Scientist: A methionine on one of the target's strands sits amid the site, with aromatic and aliphatic binder side chains gathered around it. The target is a KTSC domain-containing protein from Peptoniphilaceae, and the binder is a 70-residue minibinder.

The target sequence is: MSNYNLENFKEDIKANREFEFSYHDKMYSLTFSKEGYIFTDICGKKDLVFNSYADLLNYTKIEGKNIEEIISEKLYDDLSVY

The starting binder is: NLTLAELVALYARAFGKENPENAEEGERLAREAPPVETLEWMIGKAKSERMRRRLEFALRWVEKMIERAQ

In silico complex, binder last:
């Protein structure tokens, strides 16, 4: 995790990998299913569904920040890619 | 917002889809046992690396939340 950078994230996005991360004591996930690419606020029980990870990342904000910003600036508390 | 038990129950349902023979016990433990013990039990039974990683992430988060409540 300490060496996980934006290039790694972009590679994992291109490979359709899935993610869970925590930020300010809340859990979030980026997942892929037959319904599409899903951003989930796990603790808030809220989903947003997109046609691609690109759209998900472009339109989703957490506390005013894009997910790429949270990843690249290492603002998350924990991150798992699977 | 979810309680810890509700969070563990979400993971127990996902676990049970991949592990039908242990699904009932997993969901029972999620209702009746401490969250950390339940997650550890499911990790020990997980049939895929993907499920194991999901459960391990949940365990780390639960442990952090318990620590902060102290």
């Amino acid at each position: 995790m300490s060496n996980y950078n934006l290039e790694n994230f972009k590679e994992d996005i291109k490979a359709n990998r899935e993610f869970e991360f925590s930020y300010h004591d809340k859990m979030y996930s980026l997942t892929f299913s037959k319904e599409g690419y899903i951003f989930t606020d796990i603790c808030g029980k809220k989903d947003l569904v997109f046609n691609s990870y690109a759209d998900l990342l472009n339109y989703t904000k957490i506390e005013g920040k894009n997910i790429e910003e949270i990843i690249s600036e290492k603002l998350y508390d924990d991150l798992s890619v699977y | 917002n979810l309680t810890l038990a509700e969070l563990v129950a979400l993971y127990a349902r996902a676990f049970g889809k991949e592990n039908p023979e242990n699904a009932e016990e997993g969901e029972r433990l999620a209702r009746e046992a401490p969250p950390v013990e339940t997650l550890e039990w499911m990790i020990g039974k997980a049939k895929s690396e993907r499920m194991r990683r999901r459960l391990e992430f949940a365990l780390r988060w639960v442990e952090k939340m318990i620590e902060r409540a102290q």

How do they fit together?

Colleague: All the structures and outcomes here are predictions from a model, untested by experiment. That methionine is target M27, covered by L7 and Y11 of the binder's first helix and F57 and W61 of its fourth. Along the fourth helix, R50, R60 and R68 form salt bridges with target E18, D78 and D25, respectively. The binder's N-terminal loop lies against target C43. This design is the current lead until a variant scores above it.

Scientist: What does M65V do, in the fourth helix?

Colleague: It brings a large predicted loss. Binder M65 rests against D25 in a target loop, and with valine the model cannot place the binder reliably. Valine is shorter and its branching suits helices poorly, so both reach and helix stability may suffer.

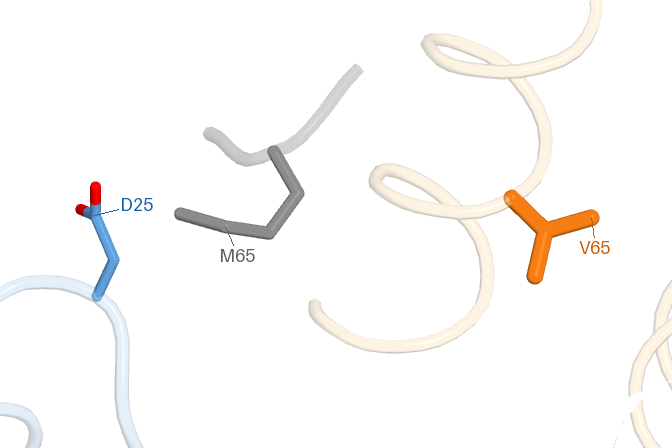
M65V is overlaid on the earlier pose near target D25, with the old side chain gray, the new one orange and the target blue. In every panel, a dashed line is a polar contact in that particular model; the text counts only contacts that most of the models share.

Scientist: And N1W, at the binder's N-terminus?

Colleague: That variant scores below the current lead. N1 only grazes target C43 and G44, and tryptophan finds no lasting contact. A large hydrophobic ring presumably offers little without a surface to cover, though these contacts hardly explain the loss.

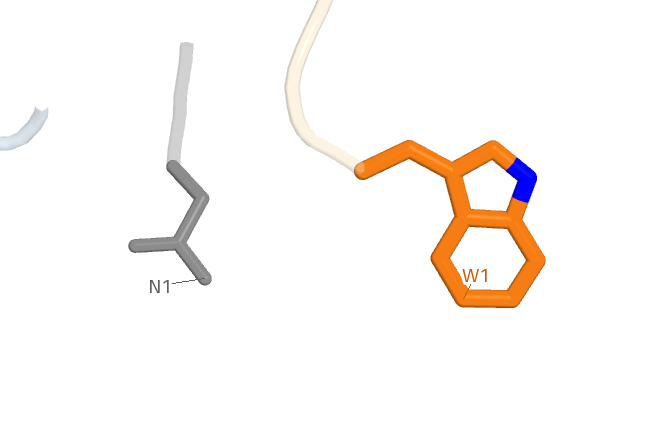
N1W is shown with the old binder laid onto the new pose and no target residue near enough to draw.

Scientist: How does Y11F fare in the first helix?

Colleague: Predicted binding is weaker. Binder Y11 lies against target E20 and M27 and hydrogen-bonds to E20. Phenylalanine, lacking the hydroxyl, keeps only M27. Elsewhere, binder L2 loses its packing with target I42, and binder R50 with target Y82. The hydroxyl probably helps by giving the ring a polar end suited to the nearby carboxylate.

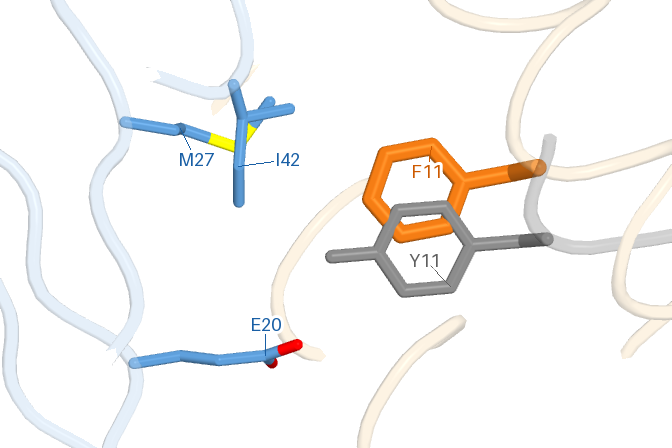
Y11F is shown with target E20, M27 and I42.

Scientist: What about K64Y, in the fourth helix?

Colleague: The calculation strongly disfavors it. Binder K64 only brushes target D77, yet the tyrosine variant has no dependable docking arrangement. A flexible, positive side chain may suit this acidic region better than a bulky neutral ring, even without close contact.

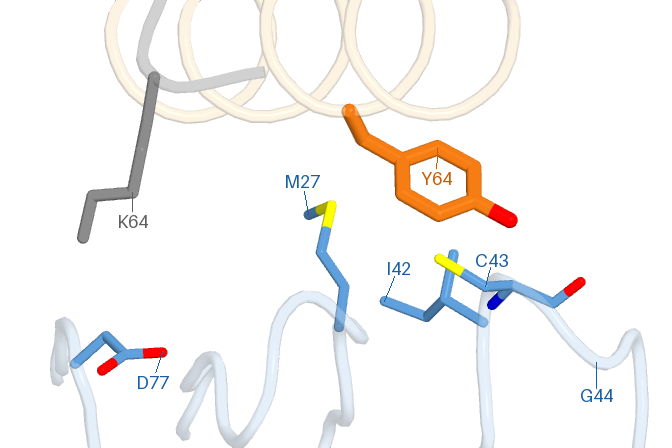
K64Y is overlaid on the earlier pose beside target M27, I42, C43, G44 and D77.

Scientist: How does F57W compare, in the same helix?

Colleague: It comes out far behind in the prediction. Binder F57 sits at the heart of the interface, spread across target strand residues E20, F21, M27, D78, L79 and S80. With tryptophan, the binder's placement becomes uncertain. The larger double ring may not fit the space that phenylalanine occupies.

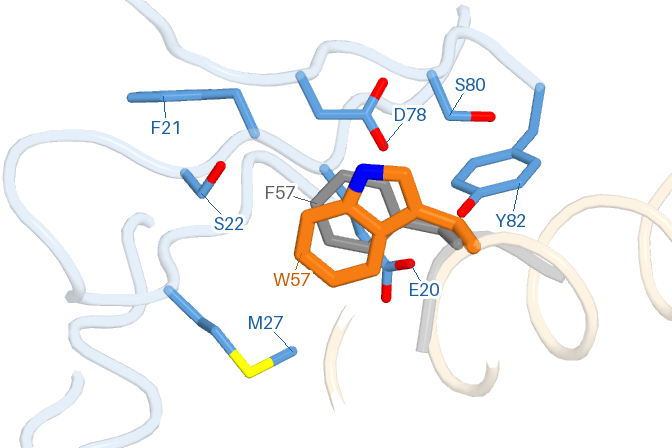
F57W is shown among target E20, F21, S22, M27, D78, S80 and Y82.

Scientist: What happens with R60T, a turn farther along?

Colleague: Predicted binding is much weaker. Binder R60 forms a salt bridge with target D78, which the short, neutral threonine scarcely reaches. Binder K64 takes up a salt bridge with D78, but that apparently cannot make up for the arginine. Threonine's lower helix propensity may add to the cost.

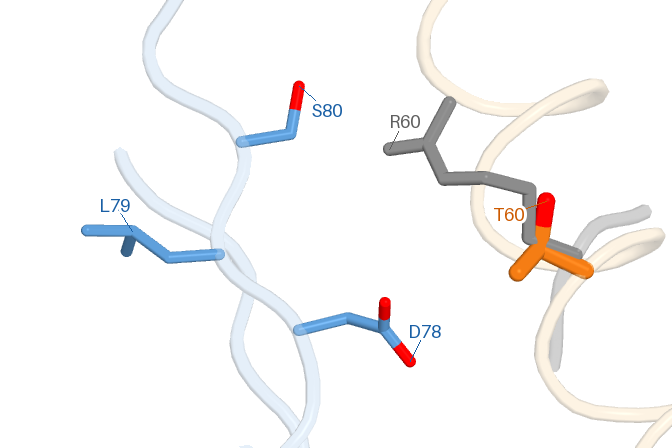
R60T is shown with target D78, L79 and S80.

Scientist: Back at binder position 57, what about F57Y?

Colleague: It scores far below the current lead. Tyrosine adds only a hydroxyl to the ring lying across the target's strands, yet the model no longer settles on a bound arrangement. Together with the tryptophan result, this suggests a snug site with little tolerance for added bulk or polarity.

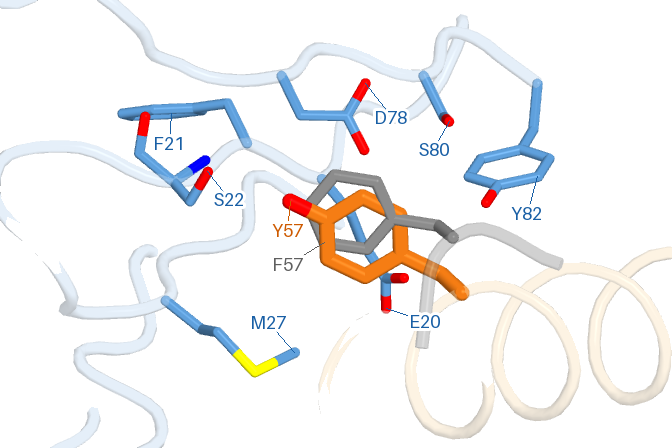
F57Y is shown among target E20, F21, S22, M27, D78, S80 and Y82.

Scientist: What does the charge reversal E6R do in the first helix?

Colleague: It gives a predicted loss. Binder E6 has no consistent target partner, whereas arginine hydrogen-bonds to the backbone of target C43 and leans on target K45. Binder T3 also meets C43. However, binder L2 loses its backbone hydrogen bond to C43 and its packing against target I42 and K45. The new contacts seem to be worth less than those they displace.

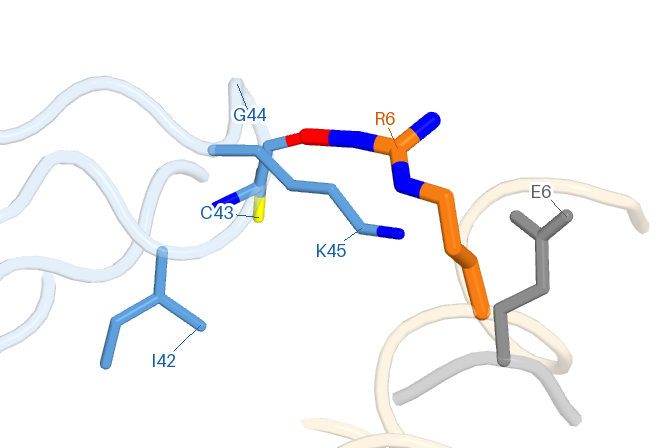
E6R is shown with target I42, C43, G44 and K45.

Scientist: And R68K, near the end of the fourth helix?

Colleague: That one comes out ahead in the prediction and becomes the current lead. Arginine and lysine both lie against target D25 and form a salt bridge with it. Lysine's smaller charged group may fit this loop more easily, but the unchanged contacts leave the gain unexplained.

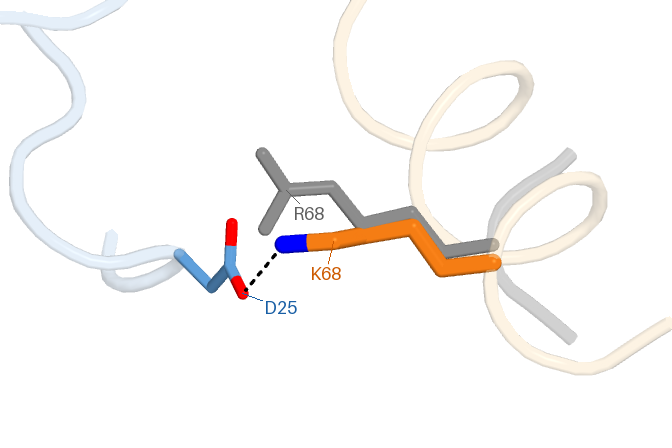
R68K is shown beside target D25.

Scientist: With K68 in place, how does R53I fare, earlier in that helix?

Colleague: The predicted loss is large. Binder R53 hydrogen-bonds to the backbone of target V81, while sitting near the like charge of target R17. Isoleucine removes that possible repulsion, but yields no trustworthy pose. A short, branched hydrocarbon is probably a poor match for this partly polar strand edge.

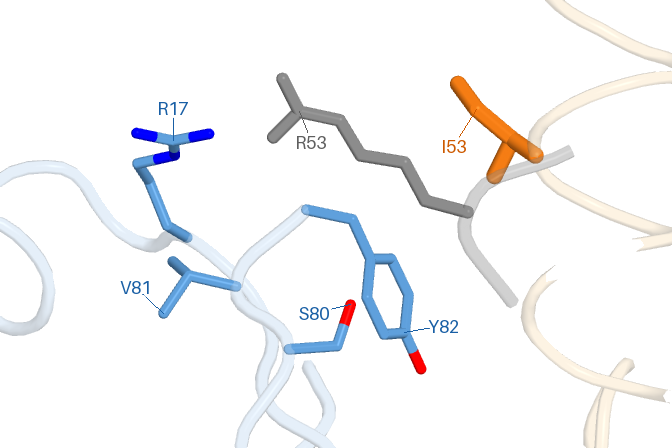
R53I is overlaid on the earlier pose near target R17, S80, V81 and Y82.

Scientist: What about L7I, in the first helix?

Colleague: Predicted binding is stronger, so I7 joins K68 in the current lead. Leucine touches target M27, and isoleucine keeps that contact while also reaching target C43, although binder Y11 loses its contact with M27. Moving the branch point seems to let the same hydrophobic volume fit these sulfur-containing residues better.

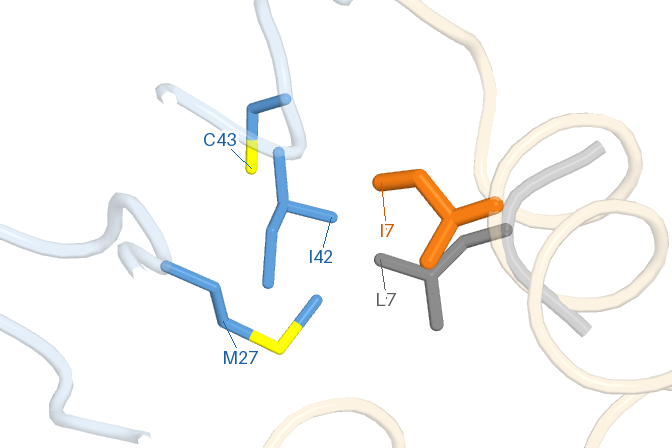
L7I is shown with target M27, I42 and C43.

Scientist: Returning to binder position 65, how does M65R do?

Colleague: It is heavily disfavored by the calculation. Methionine lies against target D25, so arginine might seem to offer a salt bridge, but no reliable complex emerges. Since valine also fares poorly, the position may need methionine's combination of length, flexibility and nonpolar character.

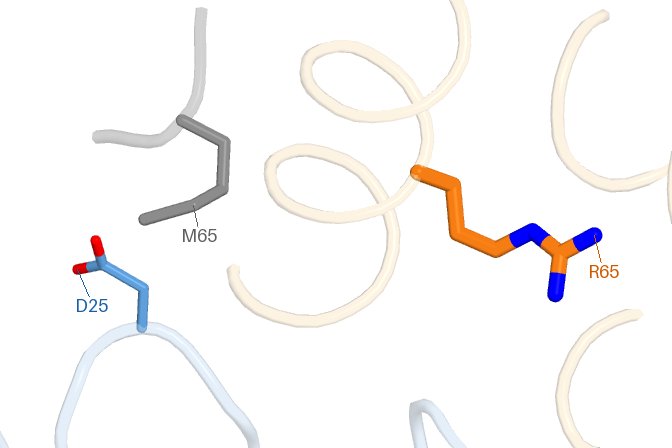
M65R is overlaid on the earlier pose beside target D25.

Scientist: And W61P, within the fourth helix?

Colleague: That substitution falls far behind in the prediction. In the current lead, W61 covers target D25, M27 and C43 and hydrogen-bonds to the D25 backbone. With proline, the binder's position is unresolved. Proline offers neither a broad ring face nor a hydrogen-bond donor, and it probably distorts the helix that carries most of the interface.

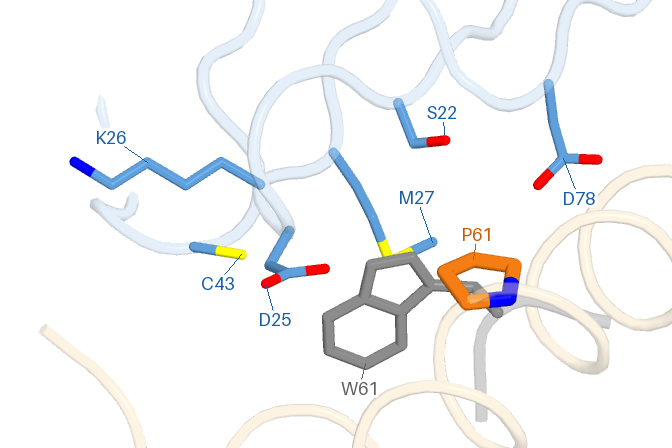
W61P is shown with target S22, D25, K26, M27, C43 and D78.

Scientist: What does W61Y do at that same position?

Colleague: It scores about level with the current lead, which keeps W61. Tyrosine preserves the hydrogen bond to the target's D25 backbone and the packing with D25 and M27. Contact with target C43 disappears both here and at binder I7, while binder Y11 regains M27. An aromatic ring bearing a donor appears to be sufficient.

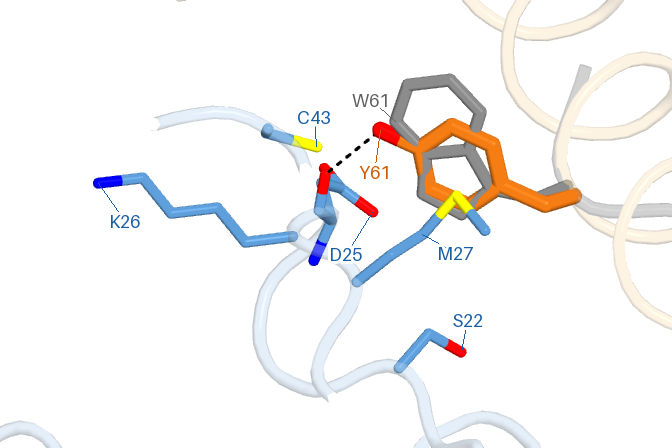
W61Y is shown with target S22, D25, K26, M27 and C43.

Scientist: How about N1Q, back at the binder's N-terminus?

Colleague: The prediction is essentially unchanged, and N1 stays. Asparagine skims target K26, C43 and G44, and the slightly longer glutamine skims K26 and C43. Neither amide engages the target firmly, which may be why the exchange matters so little.

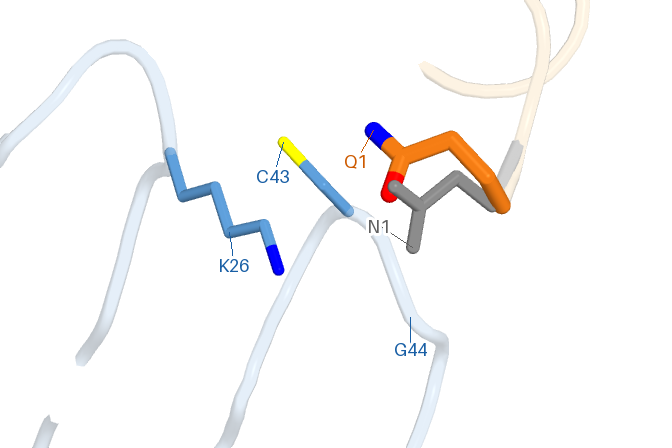
N1Q is shown near target K26, C43 and G44.

Scientist: And L2M, next to it in the loop?

Colleague: The calculation has no clear preference, so the current lead retains L2. Both side chains rest on target C43 and K45, and both residues make the backbone-to-backbone hydrogen bond with C43. That bond uses no side-chain atoms, and a hydrophobic replacement of similar size seems to support it equally well.

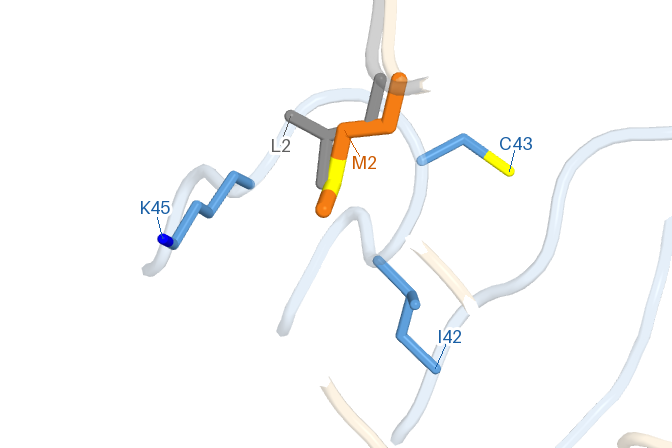
L2M is shown with target I42, C43 and K45.

Scientist: What does R53K do in the fourth helix?

Colleague: It brings a predicted gain, and the current lead now carries K53 along with I7 and K68. Lysine gives up arginine's hydrogen bond to the backbone of target V81, but still lies against target Y82 and remains near target R17. Binder R54 gains packing against target E20. Lysine keeps the long, flexible, polar-tipped shape that isoleucine lacks, and its smaller tip may let its neighbor settle more closely.

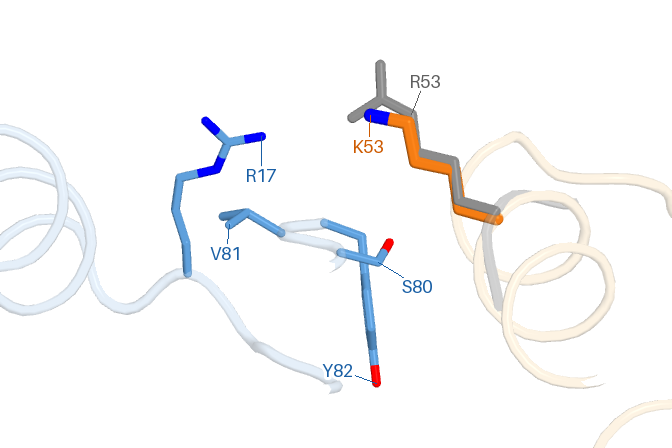
R53K is shown with target R17, S80, V81 and Y82.

Scientist: How does R50Y compare, a turn earlier?

Colleague: It scores far below the current lead. Binder R50 forms a salt bridge with target E18 and rests on target Y82. In the variant the binder shifts, and tyrosine lies against target E35 and I38. Binder I7 loses target M27 and C43, and binder R13 moves away from the like charge of target K45. The salt bridge may help hold the binder in register.

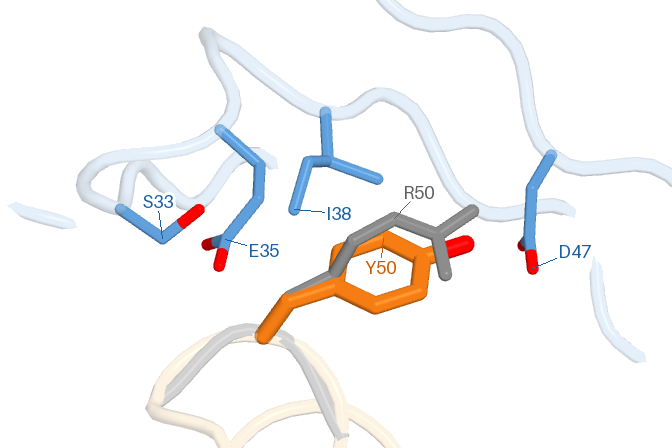
R50Y is shown with the old binder laid onto the new pose, near target S33, E35, I38 and D47.

Scientist: What about M65Q, farther along that helix?

Colleague: Predicted binding is far weaker. Where methionine meets target D25, glutamine makes no persistent contact, and the binder changes position. Binder I7 loses target C43, while binder R13 and K53 move away from target K45 and R17, respectively. Separating those like charges evidently does not compensate. Glutamine is close to methionine in length, so its polarity is the likelier problem.

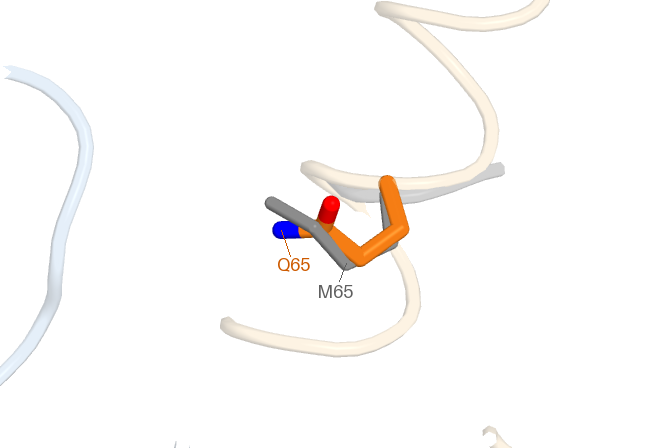
M65Q is shown with the old binder laid onto the new pose and no target residue near enough to draw.

Scientist: Which design ranks highest overall?

Colleague: The one combining L7I, R53K and R68K. It scores far above the starting design, and its interface is predicted with confidence.

Its sequence is: NLTLAEIVALYARAFGKENPENAEEGERLAREAPPVETLEWMIGKAKSERMRKRLEFALRWVEKMIEKAQ

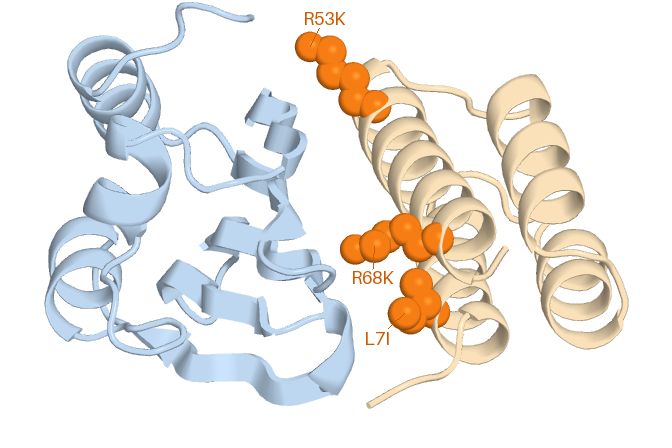
The whole final complex shows the target in pale blue and the binder in pale orange, with the side chains changed by L7I, R53K and R68K as orange spheres.

Scientist: So what does this target want from a binder?

Colleague: The predictions favor a closely fitted hydrophobic center around target M27. On the binder, that means phenylalanine at 57, an aromatic hydrogen-bond donor such as tryptophan or tyrosine at 61, and isoleucine at 7 to reach target M27 and C43. Tyrosine at 11 supplies a hydroxyl for target E20, methionine at 65 lies against target D25, and leucine or methionine at 2 supports the backbone bond to target C43.

Around that center, they favor long, positive side chains along the fourth helix. Binder R50 pairs with target E18, R60 with target D78, K64 with target D77 and K68 with target D25, while binder K53 and R54 lie against target Y82.

They disfavor a larger ring at binder position 57, proline at 61, and valine or the polar arginine and glutamine at 65. The neutral replacements tried at 50, 53, 60 and 64 are also costly, as, to a lesser degree, are phenylalanine at 11, tryptophan at 1 and arginine at 6. The predicted gains all come from substitutions that keep a side chain's chemical character while adjusting its shape.